# Minibinder variants against FK506-binding protein 2

The target was the FKBP-type PPIase domain of FK506-binding protein 2 from Candida glabrata.

Target sequence: GDMVSVHYTGSLAENGKVFDSSLRRNEPIQFKLGAGQVIAGWEQGITGMCLGEKRTLHIPPELAYGSRGAGGVIPPNAVLDFDVELVDIA

Starting binder sequence: SEEERLRRLRRLLFDVFKEAAAEVYRRHGEEDFNPSNVGDMIAFVVIEAGAKNLREARDVLRRYYEENKGEWSEEDRELWRVILERLDELVREQ

Here is the predicted structure of the unmutated complex.
Amino acid sequence: GDMVSVHYTGSLAENGKVFDSSLRRNEPIQFKLGAGQVIAGWEQGITGMCLGEKRTLHIPPELAYGSRGAGGVIPPNAVLDFDVELVDIA
Amino acid sequence: SEEERLRRLRRLLFDVFKEAAAEVYRRHGEEDFNPSNVGDMIAFVVIEAGAKNLREARDVLRRYYEENKGEWSEEDRELWRVILERLDELVREQ
Repeated sequence: GDMVSVHYTGSLAENGKVFDSSLRRNEPIQFKLGAGQVIAGWEQGITGMCLGEKRTLHIPPELAYGSRGAGGVIPPNAVLDFDVELVDIA
Repeated sequence: SEEERLRRLRRLLFDVFKEAAAEVYRRHGEEDFNPSNVGDMIAFVVIEAGAKNLREARDVLRRYYEENKGEWSEEDRELWRVILERLDELVREQ
């Protein structure tokens, strides 16, 4: 239930292509952990992180965007890699 | 500065996508869809492709749509048409 702030860089596992990064805008994403505000792979992968901790999350499509993908940027059935850093817990 | 201009362009693109996604996905009954992360992805992809202003961003997105729409769901095609229509309006307002 905590509000967390996370810096991240997301890439497609199949080819390493970066599709998003909070570092380029120098603004972490803030969300309430456990509230369904982010993909399930983030909820599972970020739970239990300590402040300042960095993780690499390897997320199967079932816990990401599935067979539908996302807006043409995430292809169907994509496995995603995220480098995440927990930068604040409120 | 160039960083400030790109930041403002990125925010504008995010807002356009988020509004379009909310409109389109609401029509298709996807009430639980969270558009925020996808909006950031679209803005990121367009600006990293080299767009420096709104007109260039619109041109990048139109090309991307035309090249890829055959691979997408009808919902995604509709989303991009709404985005492109909104960008055309904003470009005309300049």

All structures and outcomes were computed by a predictive model, and none was measured in the laboratory.

## Helix 2 and the loop before helix 4

Trial 1 made V38M+F44M in helix 2 of the starting binder, which had no reliable placement on the target and thus no assignable contacts. The pair underperformed in silico, and the start remained the baseline. The variant could not be placed either, leaving the result unexplained.

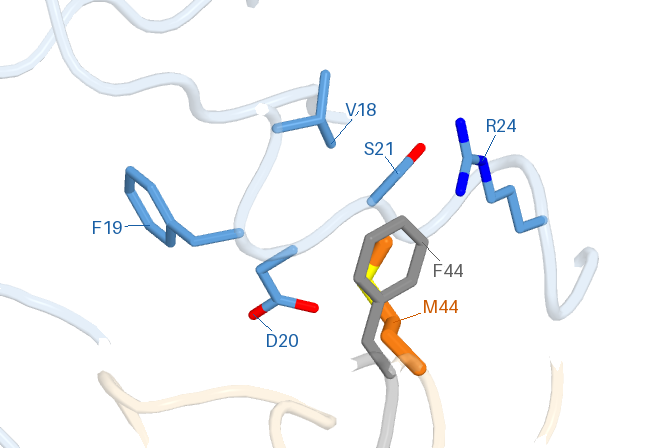
F44M near target Val18, Phe19, Asp20, Ser21 and Arg24, with the old side chain in gray, the new one in orange and target residues in blue. Throughout, dashed lines are the polar contacts of just the one model drawn; the text goes by what most predictions agree on, which may be fewer bonds.

Trial 2 made S73V in the loop before helix 4, where the serine likewise had no assignable partner. Predicted affinity was higher, and the variant became the baseline. The binder now adopted a defined pose, although its Val73 only grazed target Arg68. So slight a contact hardly explained the gain; the branched side chain may instead have restricted the loop's shape.

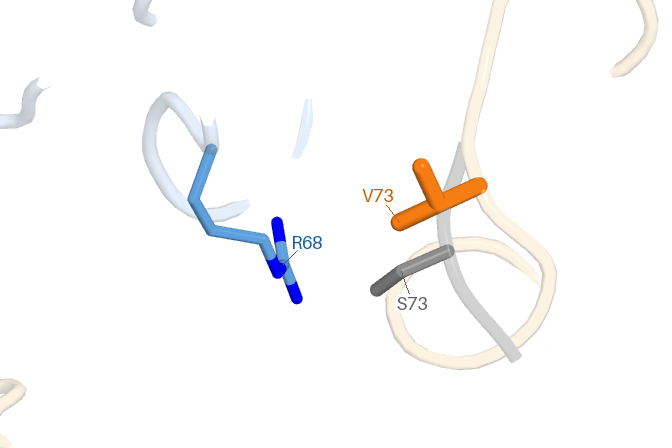
S73V beside target Arg68.

## Helices 1 and 2

Trial 3 introduced Y25D in helix 1, replacing a tyrosine that hydrogen-bonded to the backbone of target Gly71. The change was predicted to diminish binding greatly. No reliable complex emerged, perhaps because aspartate was too short to reach that backbone and placed a charge where a ring had been.

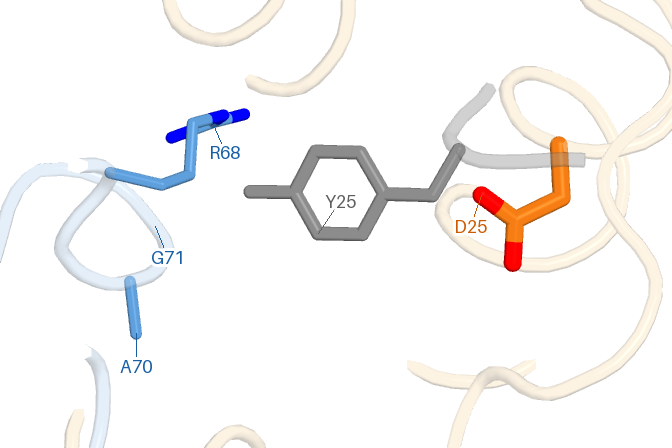
Y25D laid onto the earlier design's pose, with target Arg68, Ala70 and Gly71.

Trial 4 tested F44M alone. Binder Phe44 lay against target Val18, Phe19, Asp20, Ser21 and Arg24. The variant was inferior by the score, and its placement became uncertain. A flexible methionine probably covered this stretch of the target less well than a broad, rigid ring.

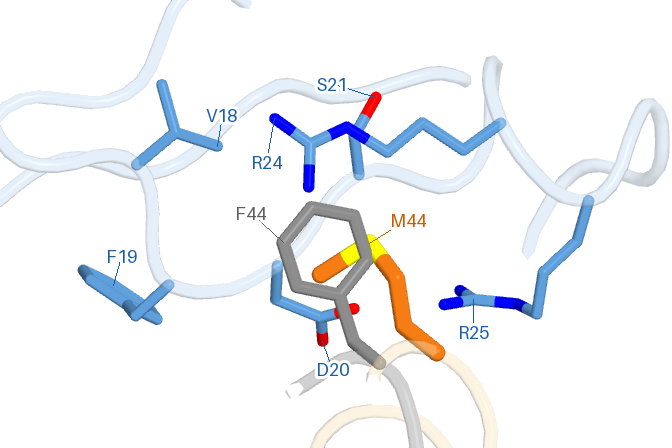
F44M with target residues Val18 through Ser21, Arg24 and Arg25.

Trial 5 made Y25Q, again replacing the tyrosine bonded to the backbone of target Gly71. Predicted affinity was lower than the baseline's, and the pose was unresolved. Glutamine can form hydrogen bonds, so the two substitutions together suggested that tyrosine's reach or aromatic bulk mattered beyond its polarity.

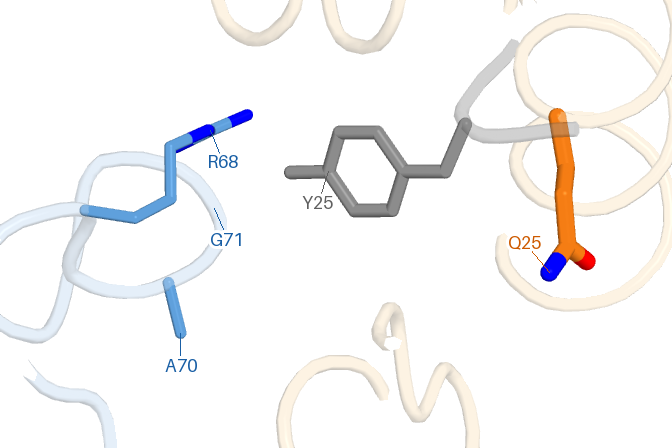
Y25Q superimposed on the earlier design's pose, near target Arg68, Ala70 and Gly71.

Trial 6 introduced M41W in helix 2, where methionine nestled among target Phe19, Asp20, Val73 and Ile74. It underperformed in silico. The model gave no dependable pose, possibly because the bulky indole could not fit a largely nonpolar patch to which a slender side chain could adapt.

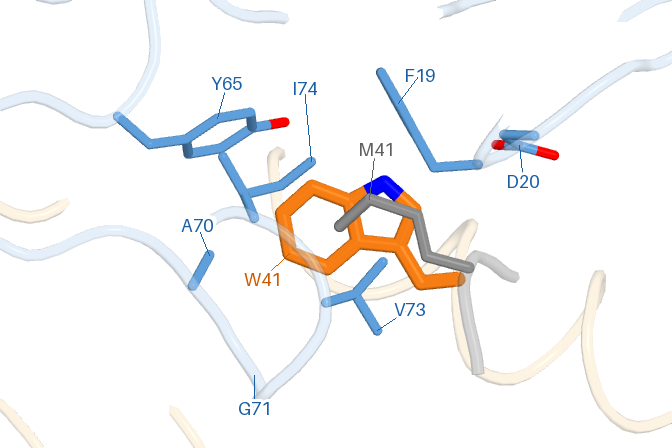
M41W amid target residues including Phe19, Asp20, Tyr65, Val73 and Ile74.

Trial 7 made D40N in helix 2. Binder Asp40 formed a salt bridge with target Arg25 but also sat close to the like charge of target Asp20. The change was predicted to boost binding greatly and joined S73V in the baseline. Asn40 rested against target Arg25. Binder Asn37 exchanged a hydrogen bond to target Tyr65 for one to the backbone of target Gln37, and binder Arg10 lost contact with target Arg25. Asparagine keeps aspartate's shape without its charge, so relief of repulsion probably outweighed the lost salt bridge.

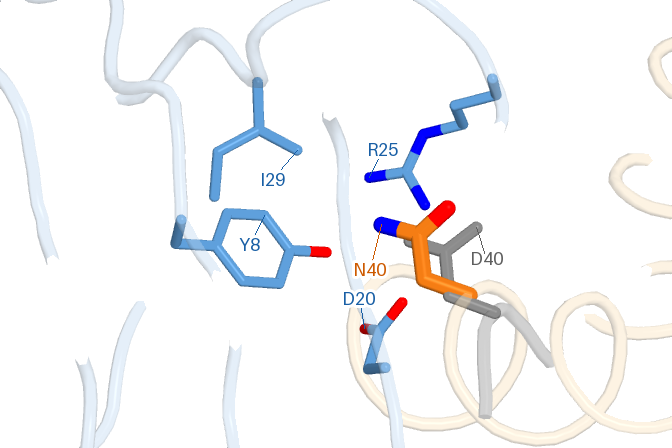
D40N with target Tyr8, Asp20, Arg25 and Ile29.

## The interface loops and helix 2

Trial 8 combined N34L+M41Y. Binder Asn34, in the loop before helix 2, touched target Gln37 and hydrogen-bonded to its backbone, while binder Met41 contacted target Phe19, Asp20, Tyr65, Val73 and Ile74. Predicted affinity was much lower, with no trustworthy pose. Leucine's side chain cannot hydrogen-bond, and tyrosine may have crowded position 41 as proposed for tryptophan, but the two effects were not separated.

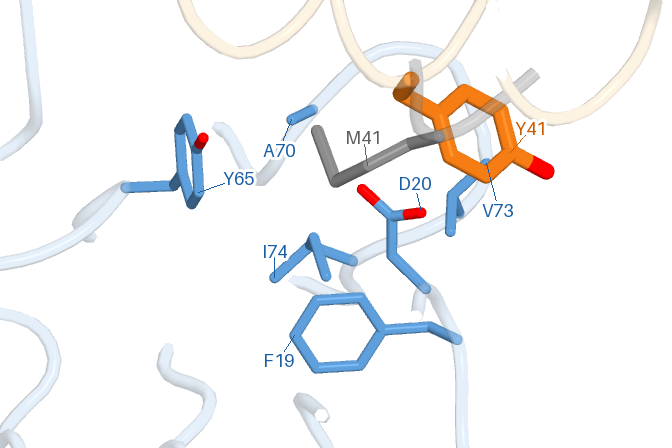
M41Y among target Phe19, Asp20, Tyr65, Ala70, Val73 and Ile74.

Trial 9 made W72E in the loop before helix 4, where tryptophan lay on target Gly72 and hydrogen-bonded to its backbone. The variant was far inferior by the score. Glutamate only brushed that glycine. Binder Tyr64 and Asn37 lost their bonds to the backbones of target Gly72 and Gln37, respectively, and binder Phe33 left target Tyr65, although binder Arg10 regained target Arg25. These scattered shifts suggested that the indole helped seat the whole binder.

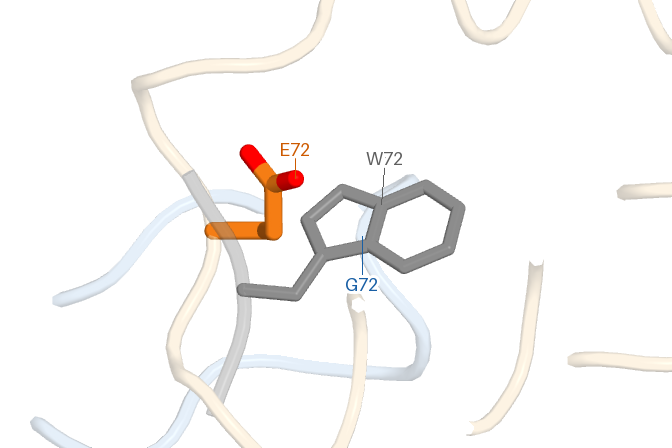
W72E next to target Gly72.

Trial 10 introduced F44E, replacing the ring that covered target Val18 through Ser21 and Arg24. It underperformed by a wide margin in silico, and the binder could not be placed reliably. As with methionine, aromatic packing was presumably lost, and the new charge may also have repelled target Asp20.

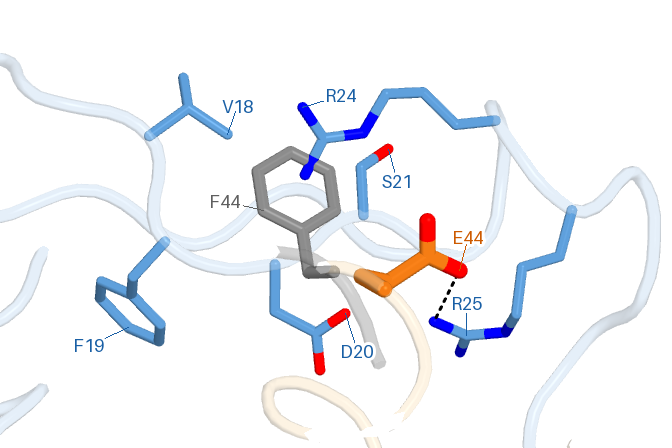
F44E facing target Val18 through Ser21, Arg24 and Arg25.

## Helix 4 and its preceding loop

Trial 11 made D76M in helix 4. Binder Asp76 formed a salt bridge with target Arg68, touched target Gly71 and hydrogen-bonded to the backbones of both Gly71 and Gly72. Predicted affinity was far lower, and no dependable pose remained. The likely cause was that methionine could supply neither the charge nor comparable hydrogen bonds.

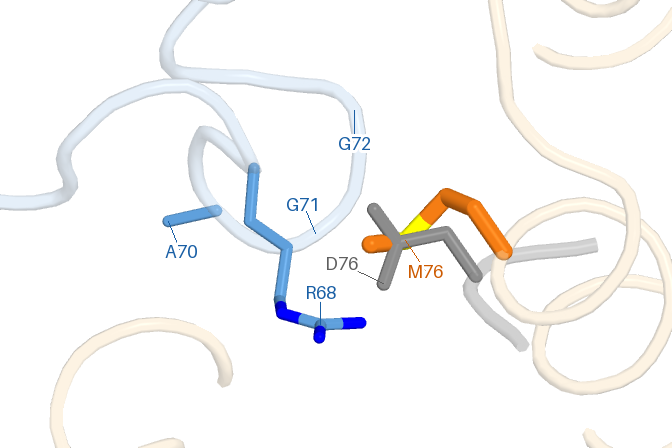
D76M with target Arg68, Ala70, Gly71 and Gly72.

Trial 12 tested V73Q at the loop valine, which in this baseline leaned against target Arg68. The change was predicted to diminish binding sharply. Glutamine kept that contact and even added a hydrogen bond to the arginine, while binder Asn40 lost touch with target Arg25. The local contacts did not explain the result, but valine's advantage over both serine and glutamine was consistent with a role in shaping the loop.

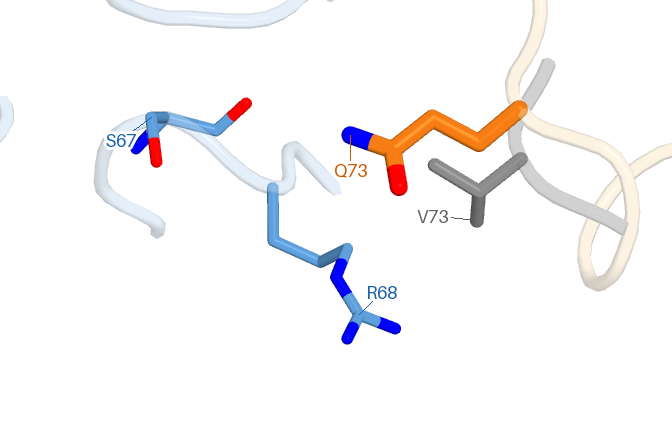
V73Q beside target Ser67 and Arg68.

Trial 13 introduced L79K in helix 4, where leucine made only marginal contact with target Gly71. By the score it was greatly inferior, and the pose became uncertain. That small contact could hardly account for the effect; lysine may have disturbed the binder's own packing or brought a positive charge too near target Arg68.

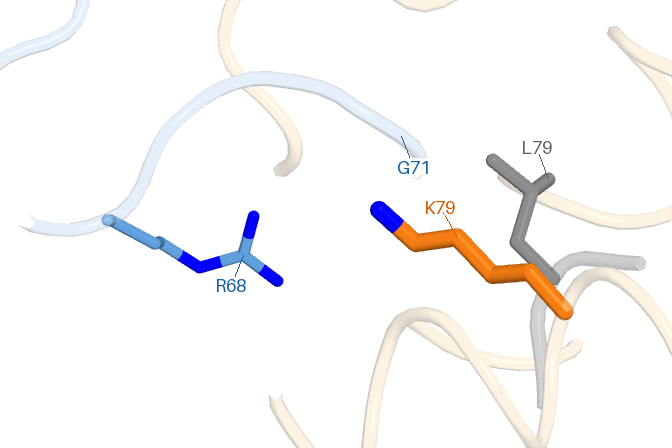
L79K near target Arg68 and Gly71.

## The start of helix 2 and its preceding loop

Trial 14 combined F33Q+S36R. Binder Phe33, in the loop, rested on target Tyr65, Arg68 and Ala70, whereas Ser36 in helix 2 had no consistent target partner. The pair outperformed the baseline in silico and was carried forward. Gln33 touched target Arg68 and hydrogen-bonded to the backbone of target Gly69, while Arg36 lay along target Ile29 and bonded to the backbone of target Gln30. Binder Asn37 switched from target Gln37 back to Tyr65, and binder Val38 gained contact with target Gly71. The new backbone bonds plausibly helped, although neither change was tested alone.

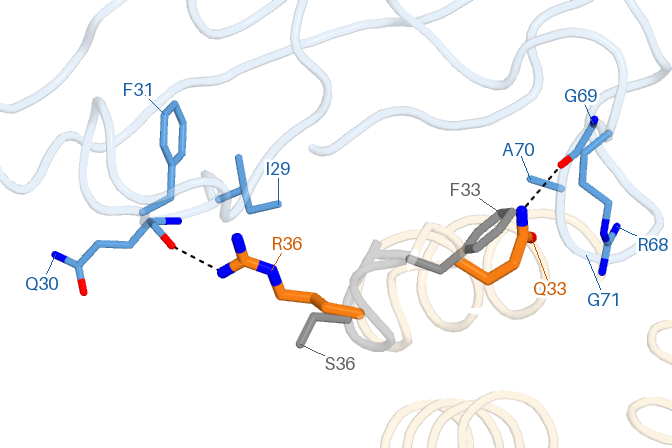
F33Q+S36R with target Ile29 through Phe31 and Arg68 through Gly71.

Trial 15 made R36I, replacing the arginine that engaged target Ile29 and the Gln30 backbone. Predicted affinity was lower. Isoleucine held no persistent target contact, and binder Asn40 parted from target Arg25. The shorter, nonpolar side chain apparently could not span the gap to that strand.

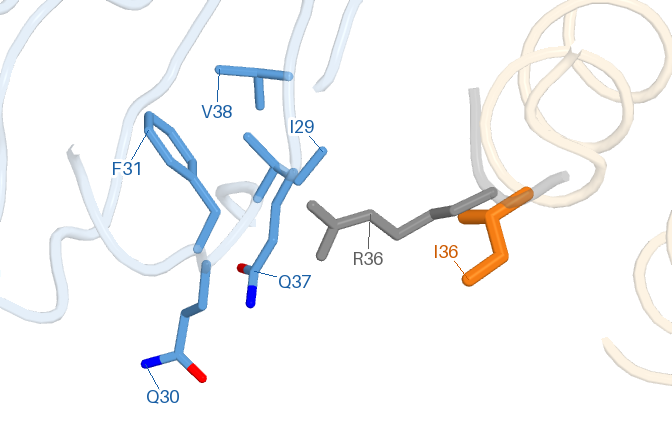
R36I near target Ile29, Gln30, Phe31, Gln37 and Val38.

Trial 16 made R36V, starting from the same arginine contacts with target Ile29 and Gln30. The variant was inferior to the baseline by the score. Valine only skimmed target Ile29 and made no hydrogen bond, again suggesting that arginine's length and polar tip were useful here.

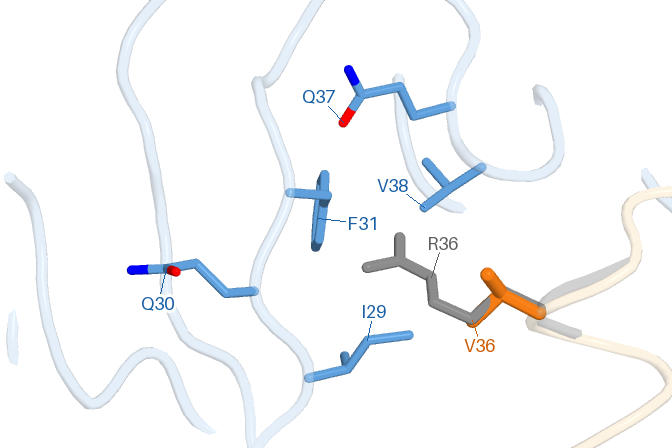
R36V near target Ile29, Gln30, Phe31, Gln37 and Val38.

## The interface as a whole

The best design came from trial 14 and carried F33Q+S36R+D40N+S73V. Its predicted affinity was far higher than that of the start, and its interface was modelled with confidence.

Final binder sequence: SEEERLRRLRRLLFDVFKEAAAEVYRRHGEEDQNPRNVGNMIAFVVIEAGAKNLREARDVLRRYYEENKGEWVEEDRELWRVILERLDELVREQ

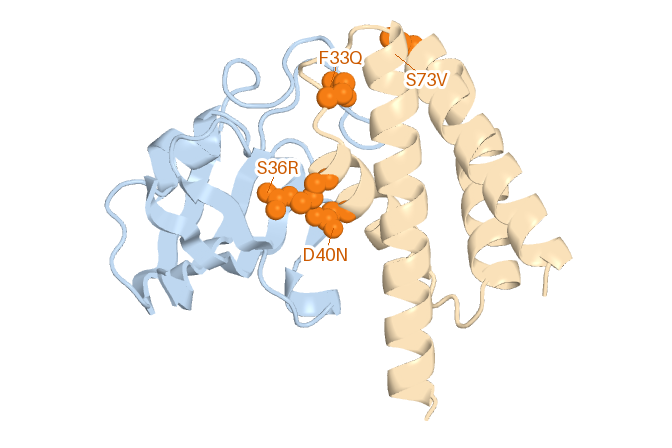
The whole final complex, with the target in pale blue, the binder in pale orange and side chains that differ from the start as orange spheres.

Along binder helix 2, the predictions favored an aromatic ring at position 44 over target Val18 through Ser21, a flexible methionine at 41 against target Phe19, Val73 and Ile74, and a neutral amide at 40 near target Asp20. At 36 they preferred a long hydrogen-bond donor reaching the target Gln30 backbone, tested alongside binder Gln33. Binder Glu48 and Glu30 formed salt bridges with target Arg24 and Arg68, respectively, but were never varied.

At the target loop from Arg68 to Gly72, where glycines leave the backbone accessible, the predictions favored side chains able to bond to that backbone, notably binder Trp72 and the acidic Asp76, which also paired with target Arg68. Binder Tyr64 and Trp80 added further backbone bonds. Binder Val73, Leu79 and Tyr25 were preferred to the alternatives tried, although they were not among the final design's main contacts.

The predictions disfavored acidic side chains near target Asp20, large rings at binder position 41, short nonpolar residues at 36, polar residues at 73 and lysine at 79. They favored keeping the rings at 25, 44 and 72 and the carboxylate at 76.